# Recognition of an Elongation Factor Tu Surface by an 87-Residue Minibinder

## The target and its site

The target is elongation factor Tu, the protein that delivers aminoacyl-tRNA to the bacterial ribosome. The stretch used here may be a single domain of it. The binder is a minibinder, a small protein of 87 residues. Every structure and every verdict below came out of a computer prediction; nothing was measured at the bench.

Target sequence: MRDPDVEAIFKFIKPEDGGRKLCVSGYRPAHKVCENYLTTGIHHYYDKDIVYPGEFIWGTITFITPEYYPNCLWKGKIITIQEGRKIVGYAEIVKIFNKILRSDNKTEHDNGV

Starting binder sequence: MTLEEAKEKAKEIAKNLTIEKAIELHKEGKLDYNLYDDFDDVYEDEDGEEIEVKAGDYIYANMELENTHYAQFLVLSDGSAYVLFVN

The two are predicted to dock like this:
Amino acid sequence: MRDPDVEAIFKFIKPEDGGRKLCVSGYRPAHKVCENYLTTGIHHYYDKDIVYPGEFIWGTITFITPEYYPNCLWKGKIITIQEGRKIVGYAEIVKIFNKILRSDNKTEHDNGV
Amino acid sequence: MTLEEAKEKAKEIAKNLTIEKAIELHKEGKLDYNLYDDFDDVYEDEDGEEIEVKAGDYIYANMELENTHYAQFLVLSDGSAYVLFVN
């Protein structure tokens, strides 16, 4: 598996609200990375073998085809975590390692103004 | 492989994808799955058809296709499977 594309904070919907009971690293859900585009990304969760809904979970996502949706992500963007059309959680982008994904139009400031 | 070829492949895989086969593929490192045993639900396949499922009678599975695409499946204990999403 290649290097991760982003670091994210994951928040999963609780099972009583229709979400997952648990997740383990290697989970490969769909994400809505831009308007009308769902794509598979592979999760890795820091410091835990099993993660549960209702917690802030830090980790990474490695997308399968980042070159197909360039310039879609920025720090602070919230993307969905989906099983088909069913939303089971959300991921907040906190760092973008793969520059092809970084939106220049959404960057707050490159030069500090 | 093109996205359309991947979708066609996924539909072919779903024709014979059972929970038992999914477990076999998982042991071979070819498929990842999660069992939902706490609630009934309704899913939609990629064509918009509704799929009603009962707690403990289905799994959500995903599979890599030729290192370029991924397919998501809903696999039922009755021997049927449905393509939820292909990328």

The target's site joins strand residues to loops. The strands supply Ala30, Leu38, Thr39, Thr40 and Ile42, along with Gln82, Glu83, Lys86 and Val88. The loops supply a run from Pro15 to Lys21, a turn from Tyr27 to Pro29, and Ile64, Gly84 and Arg85. It is a mixed surface: Arg20, Lys21, Arg28, Arg85 and Lys86 are basic, Glu16, Asp17 and Glu83 are acidic, and small nonpolar and hydroxyl-bearing patches lie between them.

Each round made one or more replacements in the parent, meaning the best design so far. The first parent was the starting binder, for which the model offered no settled arrangement on the target, so its contacts could not be read.

## The binder's strands and connecting loops

Round 1 introduced p.Tyr60Arg/p.Phe85Thr. Relative to the parent, the pair seemed to disfavor complex formation in the prediction, and the parent was kept. Tyr60 lies on the binder's fourth strand and Phe85 on its sixth. No reliable contacts were available before or after. Both replacements removed an aromatic ring, which may have cost nonpolar surface, but the two effects cannot be separated.

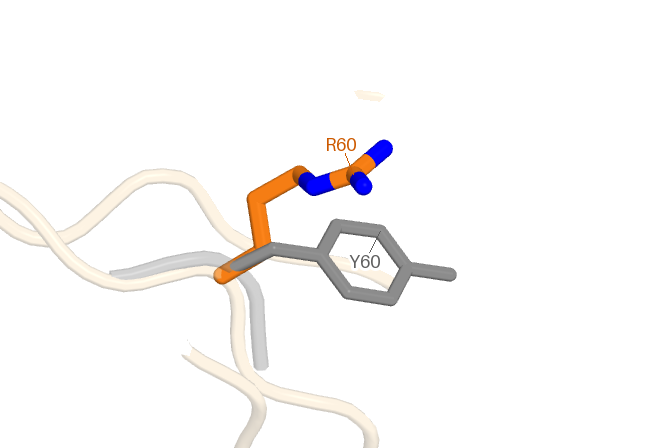
Close-up of p.Tyr60Arg, with the old side chain in gray and the new one in orange; no target residue, which would be blue, is close enough to be drawn. Only one of the repeated predictions is pictured each time, with dashes for its possible hydrogen bonds; the text follows the consensus of the predictions, so the two can differ.

Round 2 brought in p.Tyr43Leu/p.Asp45Asn, flagged by the prediction as probably looser than the parent, which therefore stood. Both positions are on the second strand. One replacement exchanged an aromatic side chain for an aliphatic one, and the other removed a negative charge. With no dependable arrangement in either design, the contacts do not say which mattered.

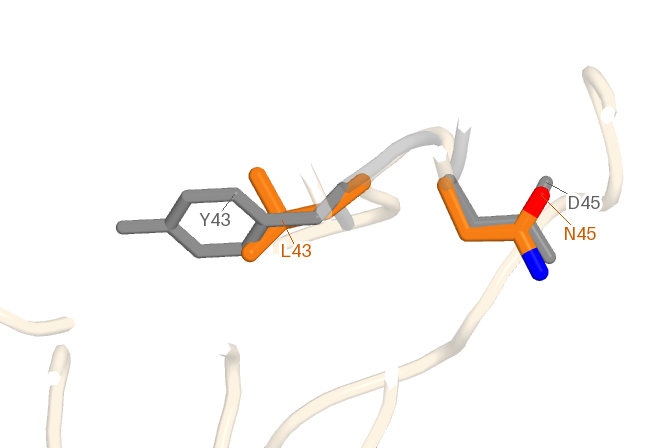
Close-up of p.Tyr43Leu and p.Asp45Asn, with no target residue close enough to be drawn.

Round 3 carried p.Asn62Trp/p.Leu84Asn. Due to this pair, the predicted interaction was undermined, and the parent remained in place. Asn62, on the fourth strand, gave way to a much larger ring, while Leu84, on the sixth, lost its nonpolar character. Either change could have been the harmful one, and the model gave no firm contacts to decide between them.

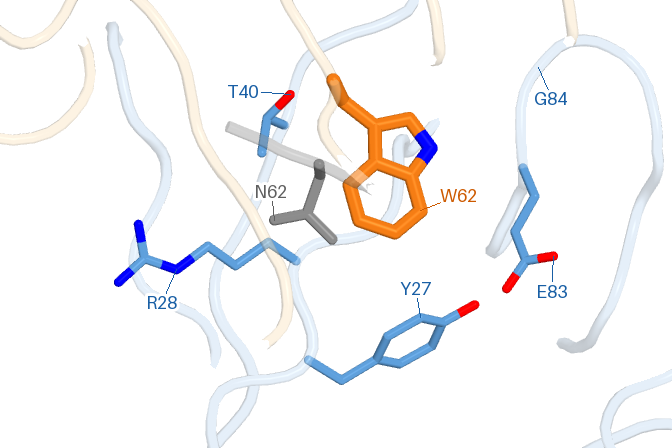
Close-up of p.Asn62Trp, with the target's Tyr27, Arg28, Thr40, Glu83 and Gly84 drawn.

Round 4 made a single replacement, p.Glu46Phe, in a loop of the binder. The variant was predicted to bring no gain and no loss, so the parent was not replaced. An acidic side chain had become a large aromatic one with little consequence, which suggests that the side chain here was not important to binding. No contacts were resolved that could test the idea.

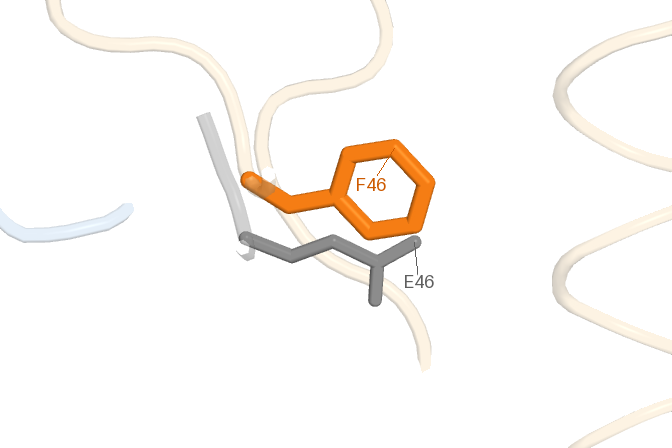
Close-up of p.Glu46Phe, with no target residue close enough to be drawn.

Round 5 paired p.Tyr36Gln/p.Asn62Arg. Relative to the parent, these seemed to disfavor complex formation, again by prediction, and the parent stayed. Tyr36 sits in a loop, and its replacement kept polarity but gave up the ring. Asn62 became longer and positively charged, a doubtful change on a surface with several basic residues. No contacts were settled in either design, so the loss cannot be assigned to one position.

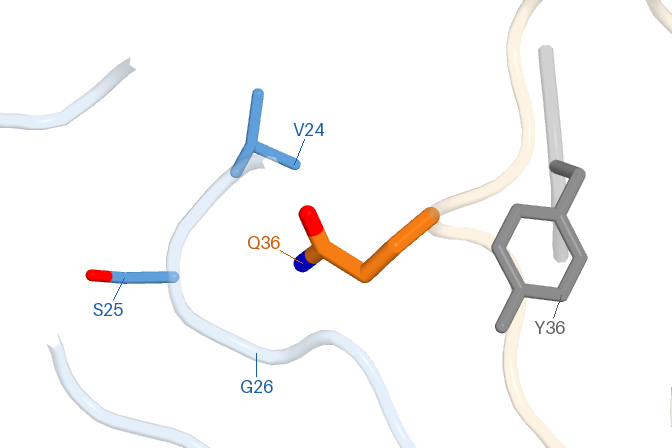
Close-up of p.Tyr36Gln, with the target's Val24, Ser25 and Gly26 drawn.

Round 6 tried p.Asp38Glu/p.Tyr70Glu, which the prediction flagged as probably indistinguishable from the parent; the parent was retained. This time contacts appeared in the variant. Glu38, in a loop, formed a salt bridge with the target's Lys21. Glu70, on the fifth strand, formed another with Arg28, hydrogen-bonded to Thr40 and lay against Thr40 and Ile64. These contacts look favorable, yet no benefit was predicted, and without a readable parent they do not explain why.

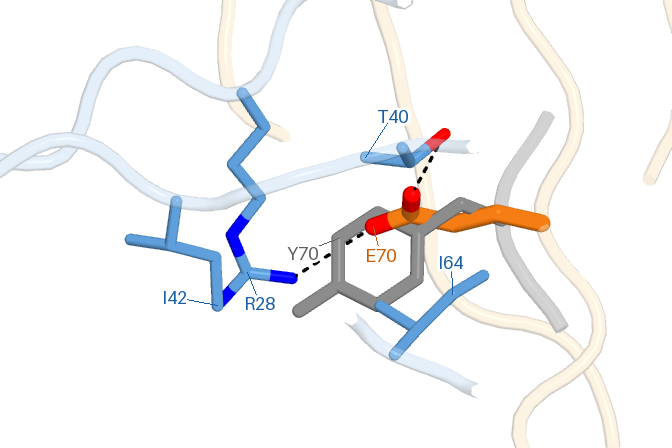
Close-up of p.Tyr70Glu, with the target's Arg28, Thr40, Ile42 and Ile64 drawn.

Round 7 returned to the second strand with p.Tyr43Phe alone. Due to this replacement, the predicted interaction was undermined, and the parent was kept. Phe preserves the ring of Tyr but lacks its hydroxyl group, so some polar character at position 43 may have been useful. No firm contact was available to confirm that.

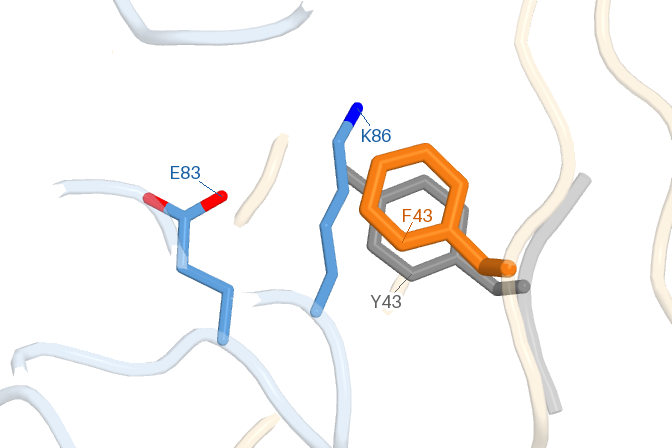
Close-up of p.Tyr43Phe, with the target's Glu83 and Lys86 drawn.

## The Lys86 and Gly84 edge

Round 8 combined p.Tyr43Trp/p.Leu84Glu. The variant was predicted to bind the target better, and it became the new parent. Trp43 now lay against the target's Lys86, whereas Glu84 made only marginal contact with Gly84. A larger aromatic surface next to the lysine is a plausible source of the gain, but the round did not isolate it.

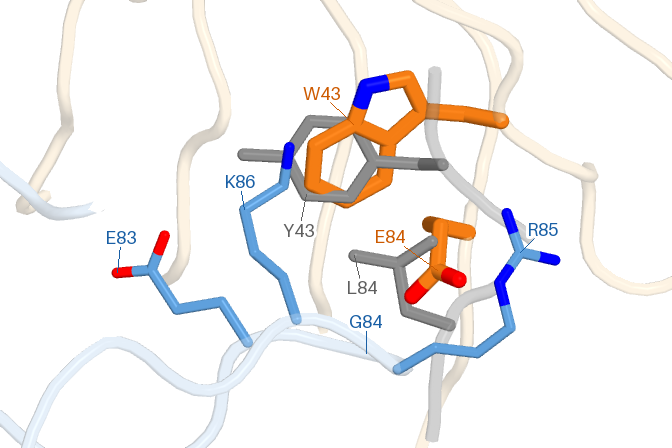
Close-up of p.Tyr43Trp and p.Leu84Glu, with the target's Glu83, Gly84, Arg85 and Lys86 drawn.

## The Arg20 and Lys21 loop

Round 9 introduced p.Asn34Thr/p.Glu44Thr. Relative to the new parent, the pair seemed to disfavor complex formation strongly in the prediction, and it was not carried forward. In the parent, Asn34 on the first strand rested against the target's Arg20, and its side chain hydrogen-bonded to the backbone of Lys21. Glu44, on the second strand, made a salt bridge with Arg85. The variant had no dependable arrangement. Thr at 44 carries no charge to pair with the arginine, and Thr at 34 lacks the amide, so both positions may have contributed.

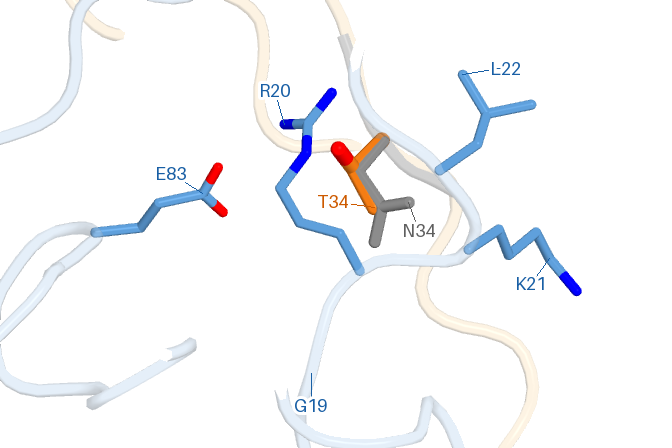
Close-up of p.Asn34Thr, the variant laid onto the earlier design's pose, with the target's Gly19, Arg20, Lys21, Leu22 and Glu83 drawn.

Round 10 tested p.Asn34Glu by itself, flagged as probably much looser than the parent in the model's view; the parent stood. The contacts of Asn34 with Arg20 and Lys21 were no longer supported by a settled arrangement. Glu is an acid facing two basic residues, so charge alone would not have predicted this. The longer side chain, or the loss of the amide, is the likelier reason.

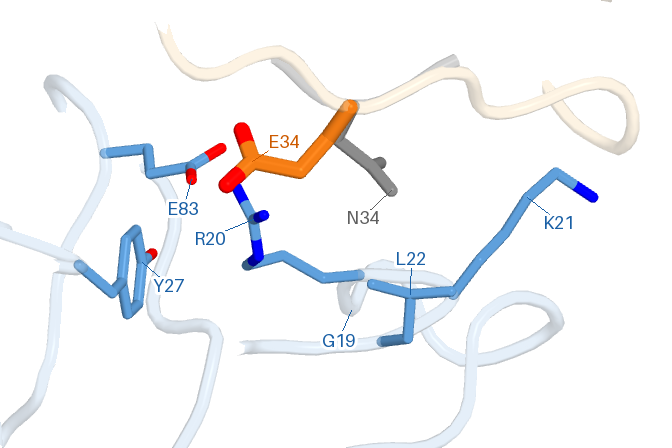
Close-up of p.Asn34Glu, the variant laid onto the earlier design's pose, with the target's Gly19, Arg20, Lys21, Leu22, Tyr27 and Glu83 drawn.

Round 11 joined the same replacement to a second one, p.Asn34Glu/p.Ile59Leu. Due to the pair, the predicted interaction was heavily undermined, and the parent stayed. Ile59, on the fourth strand, had made no steady contact with the target, and its replacement was a similar aliphatic residue. Since p.Asn34Glu had been severely harmful alone, it is enough to account for this result.

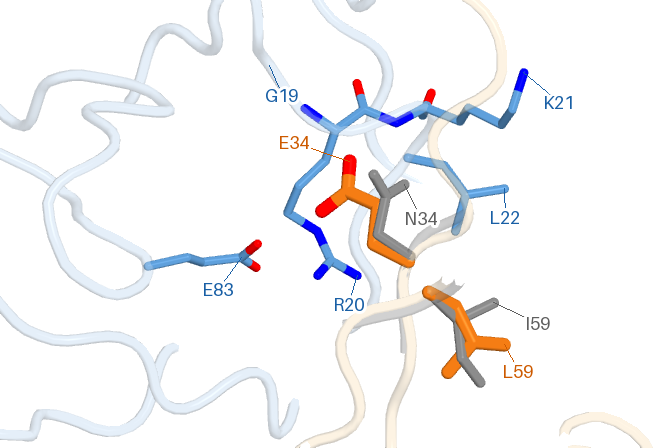
Close-up of p.Asn34Glu and p.Ile59Leu, the variant laid onto the earlier design's pose, with the target's Gly19, Arg20, Lys21, Leu22 and Glu83 drawn.

## The Pro15 to Arg20 loop and the Arg28 turn

Round 12 made p.Asp38Asn/p.Asp41Glu. The variant was predicted to bind better than the parent and took its place. Asp38 had rested on the target's Pro15 and Glu16, with its negative charge close to that of Glu16. Asn38 kept the contact with Pro15 without the charge, and relief of that repulsion may explain part of the gain. Glu41, on the second strand, kept the salt bridge to Lys86 that Asp41 had made. Elsewhere, Tyr36 came to rest on Arg20, the backbone of Glu44 hydrogen-bonded to Arg85, and the side chain of Asn62 reached the backbone of Arg28, while Asp32 lost a salt bridge with Arg20. The two replacements cannot be credited separately.

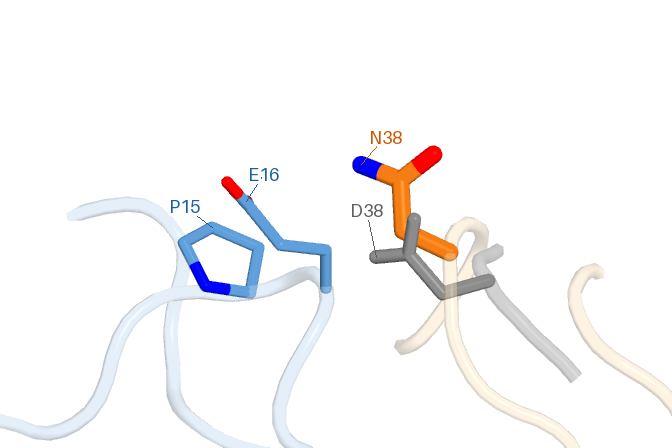
Close-up of p.Asp38Asn, with the target's Pro15 and Glu16 drawn.

Round 13 changed two tyrosines, p.Tyr60Arg/p.Tyr70Leu. Relative to the parent, the pair seemed to disfavor complex formation by a wide margin, as predicted, and was set aside. Tyr60 had lain against the target's Glu83 and Lys86, and Tyr70 against Arg28, Thr40 and Ile64. In the variant neither set of contacts could be placed with confidence. Loss of aromatic surface at both positions is a reasonable explanation, although their shares are unknown.

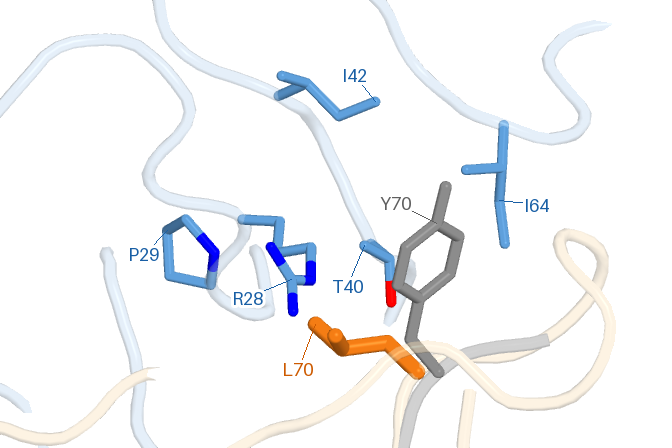
Close-up of p.Tyr70Leu, the variant laid onto the earlier design's pose, with the target's Arg28, Pro29, Thr40, Ile42 and Ile64 drawn.

Round 14 paired p.Asn34Arg/p.Glu64Asp, flagged by the prediction as probably far looser than the parent, which was kept. Asn34 still lay against the target's Arg20, while Glu64, on the fourth strand, had only grazed Arg28. Arg at 34 is both bulkier than Asn and of the same charge as Arg20. Because the acidic Glu had also failed there, size is the reason that fits both.

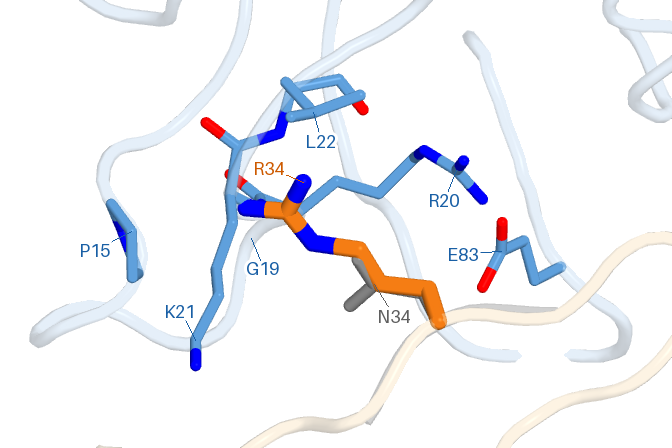
Close-up of p.Asn34Arg, the variant laid onto the earlier design's pose, with the target's Pro15, Gly19, Arg20, Lys21, Leu22 and Glu83 drawn.

Round 15 set p.Asn38Asp/p.Tyr60Lys in the parent. Due to these replacements, the predicted interaction was severely undermined, and the parent held. The first restored the acid near the target's Glu16; the second replaced the ring lying against Glu83 and Lys86 with a flexible, positively charged chain. Both changes are plausibly unfavorable, and the contacts do not apportion the loss.

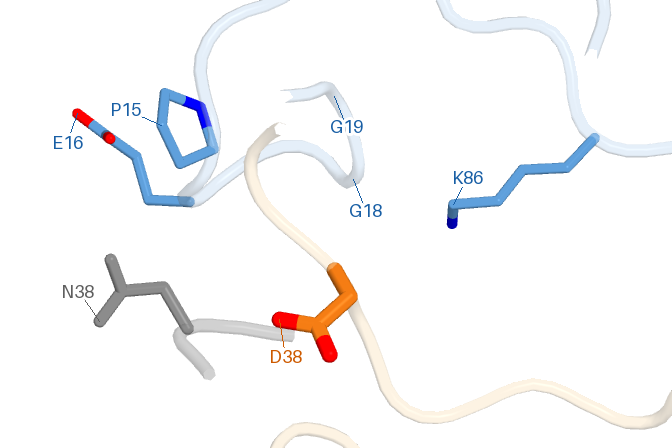
Close-up of p.Asn38Asp, the variant laid onto the earlier design's pose, with the target's Pro15, Glu16, Gly18, Gly19 and Lys86 drawn.

Round 16 placed two acids side by side on the first strand, p.Asn34Glu/p.Leu35Asp. The variant was predicted to bind the target far worse and was dropped. Asn34 had been in contact with Arg20; Leu35 had no steady contact with the target. The glutamate had already proved damaging alone in an earlier parent, so any added harm from Asp35 remains unknown.

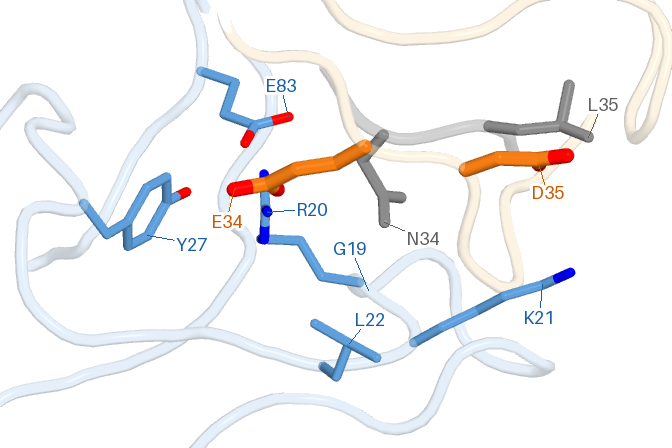
Close-up of p.Asn34Glu and p.Leu35Asp, the variant laid onto the earlier design's pose, with the target's Gly19, Arg20, Lys21, Leu22, Tyr27 and Glu83 drawn.

## Gly84 and the Thr39–Thr40 strand

Round 17 made one replacement, p.Glu84Leu, on the sixth strand. Relative to the parent, it seemed to favor complex formation strongly in the prediction, and it became the new parent. It also restored the residue of the starting binder. Glu84 had touched the target's Gly84 and formed a salt bridge with Arg85; Leu84 kept the first contact and gave up the second. A nonpolar side chain may simply suit this spot better than a charged one. Trp43 also gained contact with Glu83, and the side chain of Asn38 now hydrogen-bonded to the backbone of Pro15. Phe39 moved from Asp17 to Glu16, and Tyr36 lost its contact with Gly18.

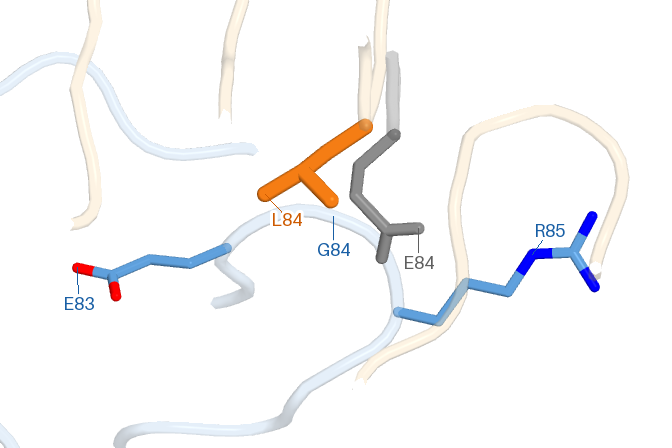
Close-up of p.Glu84Leu, with the target's Glu83, Gly84 and Arg85 drawn.

Round 18 combined p.Asn34Tyr/p.Asn87Leu, flagged as probably much looser than the parent in the computed comparison, and the parent was retained. Asn34 had rested on Arg20. Asn87, at the binder's C-terminus, had hydrogen-bonded to Thr39 and Thr40, including the backbone of Thr40, and had lain against both threonines and Ile64. Leu cannot replace those side-chain hydrogen bonds, and Tyr is much larger than Asn, so either change may have done harm.

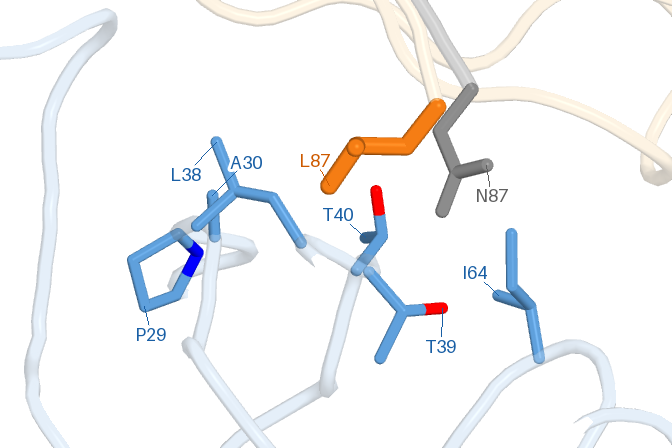
Close-up of p.Asn87Leu, the variant laid onto the earlier design's pose, with the target's Pro29, Ala30, Leu38, Thr39, Thr40 and Ile64 drawn.

## The assembled interface

The best design overall was the parent that emerged from round 17. It differs from the starting binder by p.Asp38Asn/p.Asp41Glu/p.Tyr43Trp and was predicted to bind far better, with an arrangement the model now held with confidence.

Final binder sequence: MTLEEAKEKAKEIAKNLTIEKAIELHKEGKLDYNLYDNFDEVWEDEDGEEIEVKAGDYIYANMELENTHYAQFLVLSDGSAYVLFVN

In this model, Asp37 paired with the target's Lys21, Glu41 with Lys86, and Glu44 with Arg85. Asn62 hydrogen-bonded to Arg28 through both its backbone and its side chain. Phe85 covered Ala30 and Leu38, and Tyr36 hydrogen-bonded to Glu83 while touching Gly19, Arg20 and Lys86.

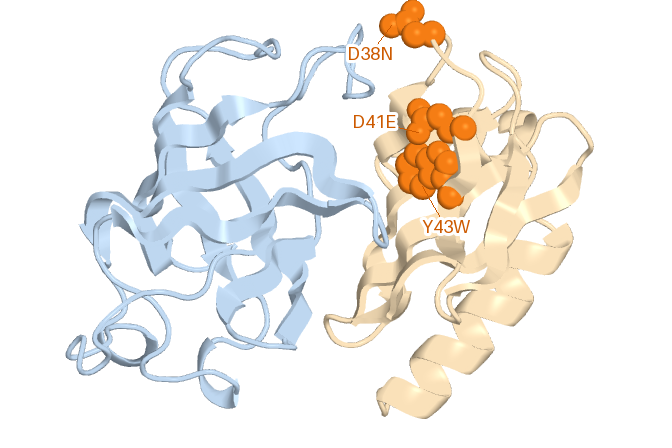
The whole final complex, with the target in pale blue, the binder in pale orange, and the side chains that differ from the start as orange spheres.

## What this target wants from a binder

The predictions favor a binder that meets the target's basic residues with well-placed acids and covers the surface between them with aromatic and small polar side chains.

Position 34, facing Arg20, is the clearest case. It favors Asn: Glu failed alone, and Thr, Arg and Tyr failed in company. Larger side chains and either charge are best avoided there. Position 38, beside Pro15 and Glu16, appears to prefer a neutral Asn to Asp, though both tests of that exchange included a second replacement.

Position 43, against Glu83 and Lys86, favors Trp. Phe was worse than Tyr on its own, and Leu was worse in a pair. The support for Trp is good but indirect, since it arrived together with Glu84, which later proved inferior to Leu. Position 84, against Gly84, favors Leu, and a nearby salt bridge did not make up for its absence.

Tyr60 and Tyr70 are best kept aromatic. Arg and Lys at 60 accompanied losses each time, as did Leu at 70, but always with a partner, and Glu at 70 was neutral in its pair. Asn62 and Asn87 supply hydrogen bonds to Arg28 and to the Thr39–Thr40 strand, and replacing either coincided with a loss, again never in isolation.

Acids at 41 and 44 suit Lys86 and Arg85; both Asp and Glu could make the pairing at 41. An acid is not helpful merely because a basic residue is near, as position 34 shows. What the predictions reward is a side chain whose size, polarity and charge all fit its particular neighbors.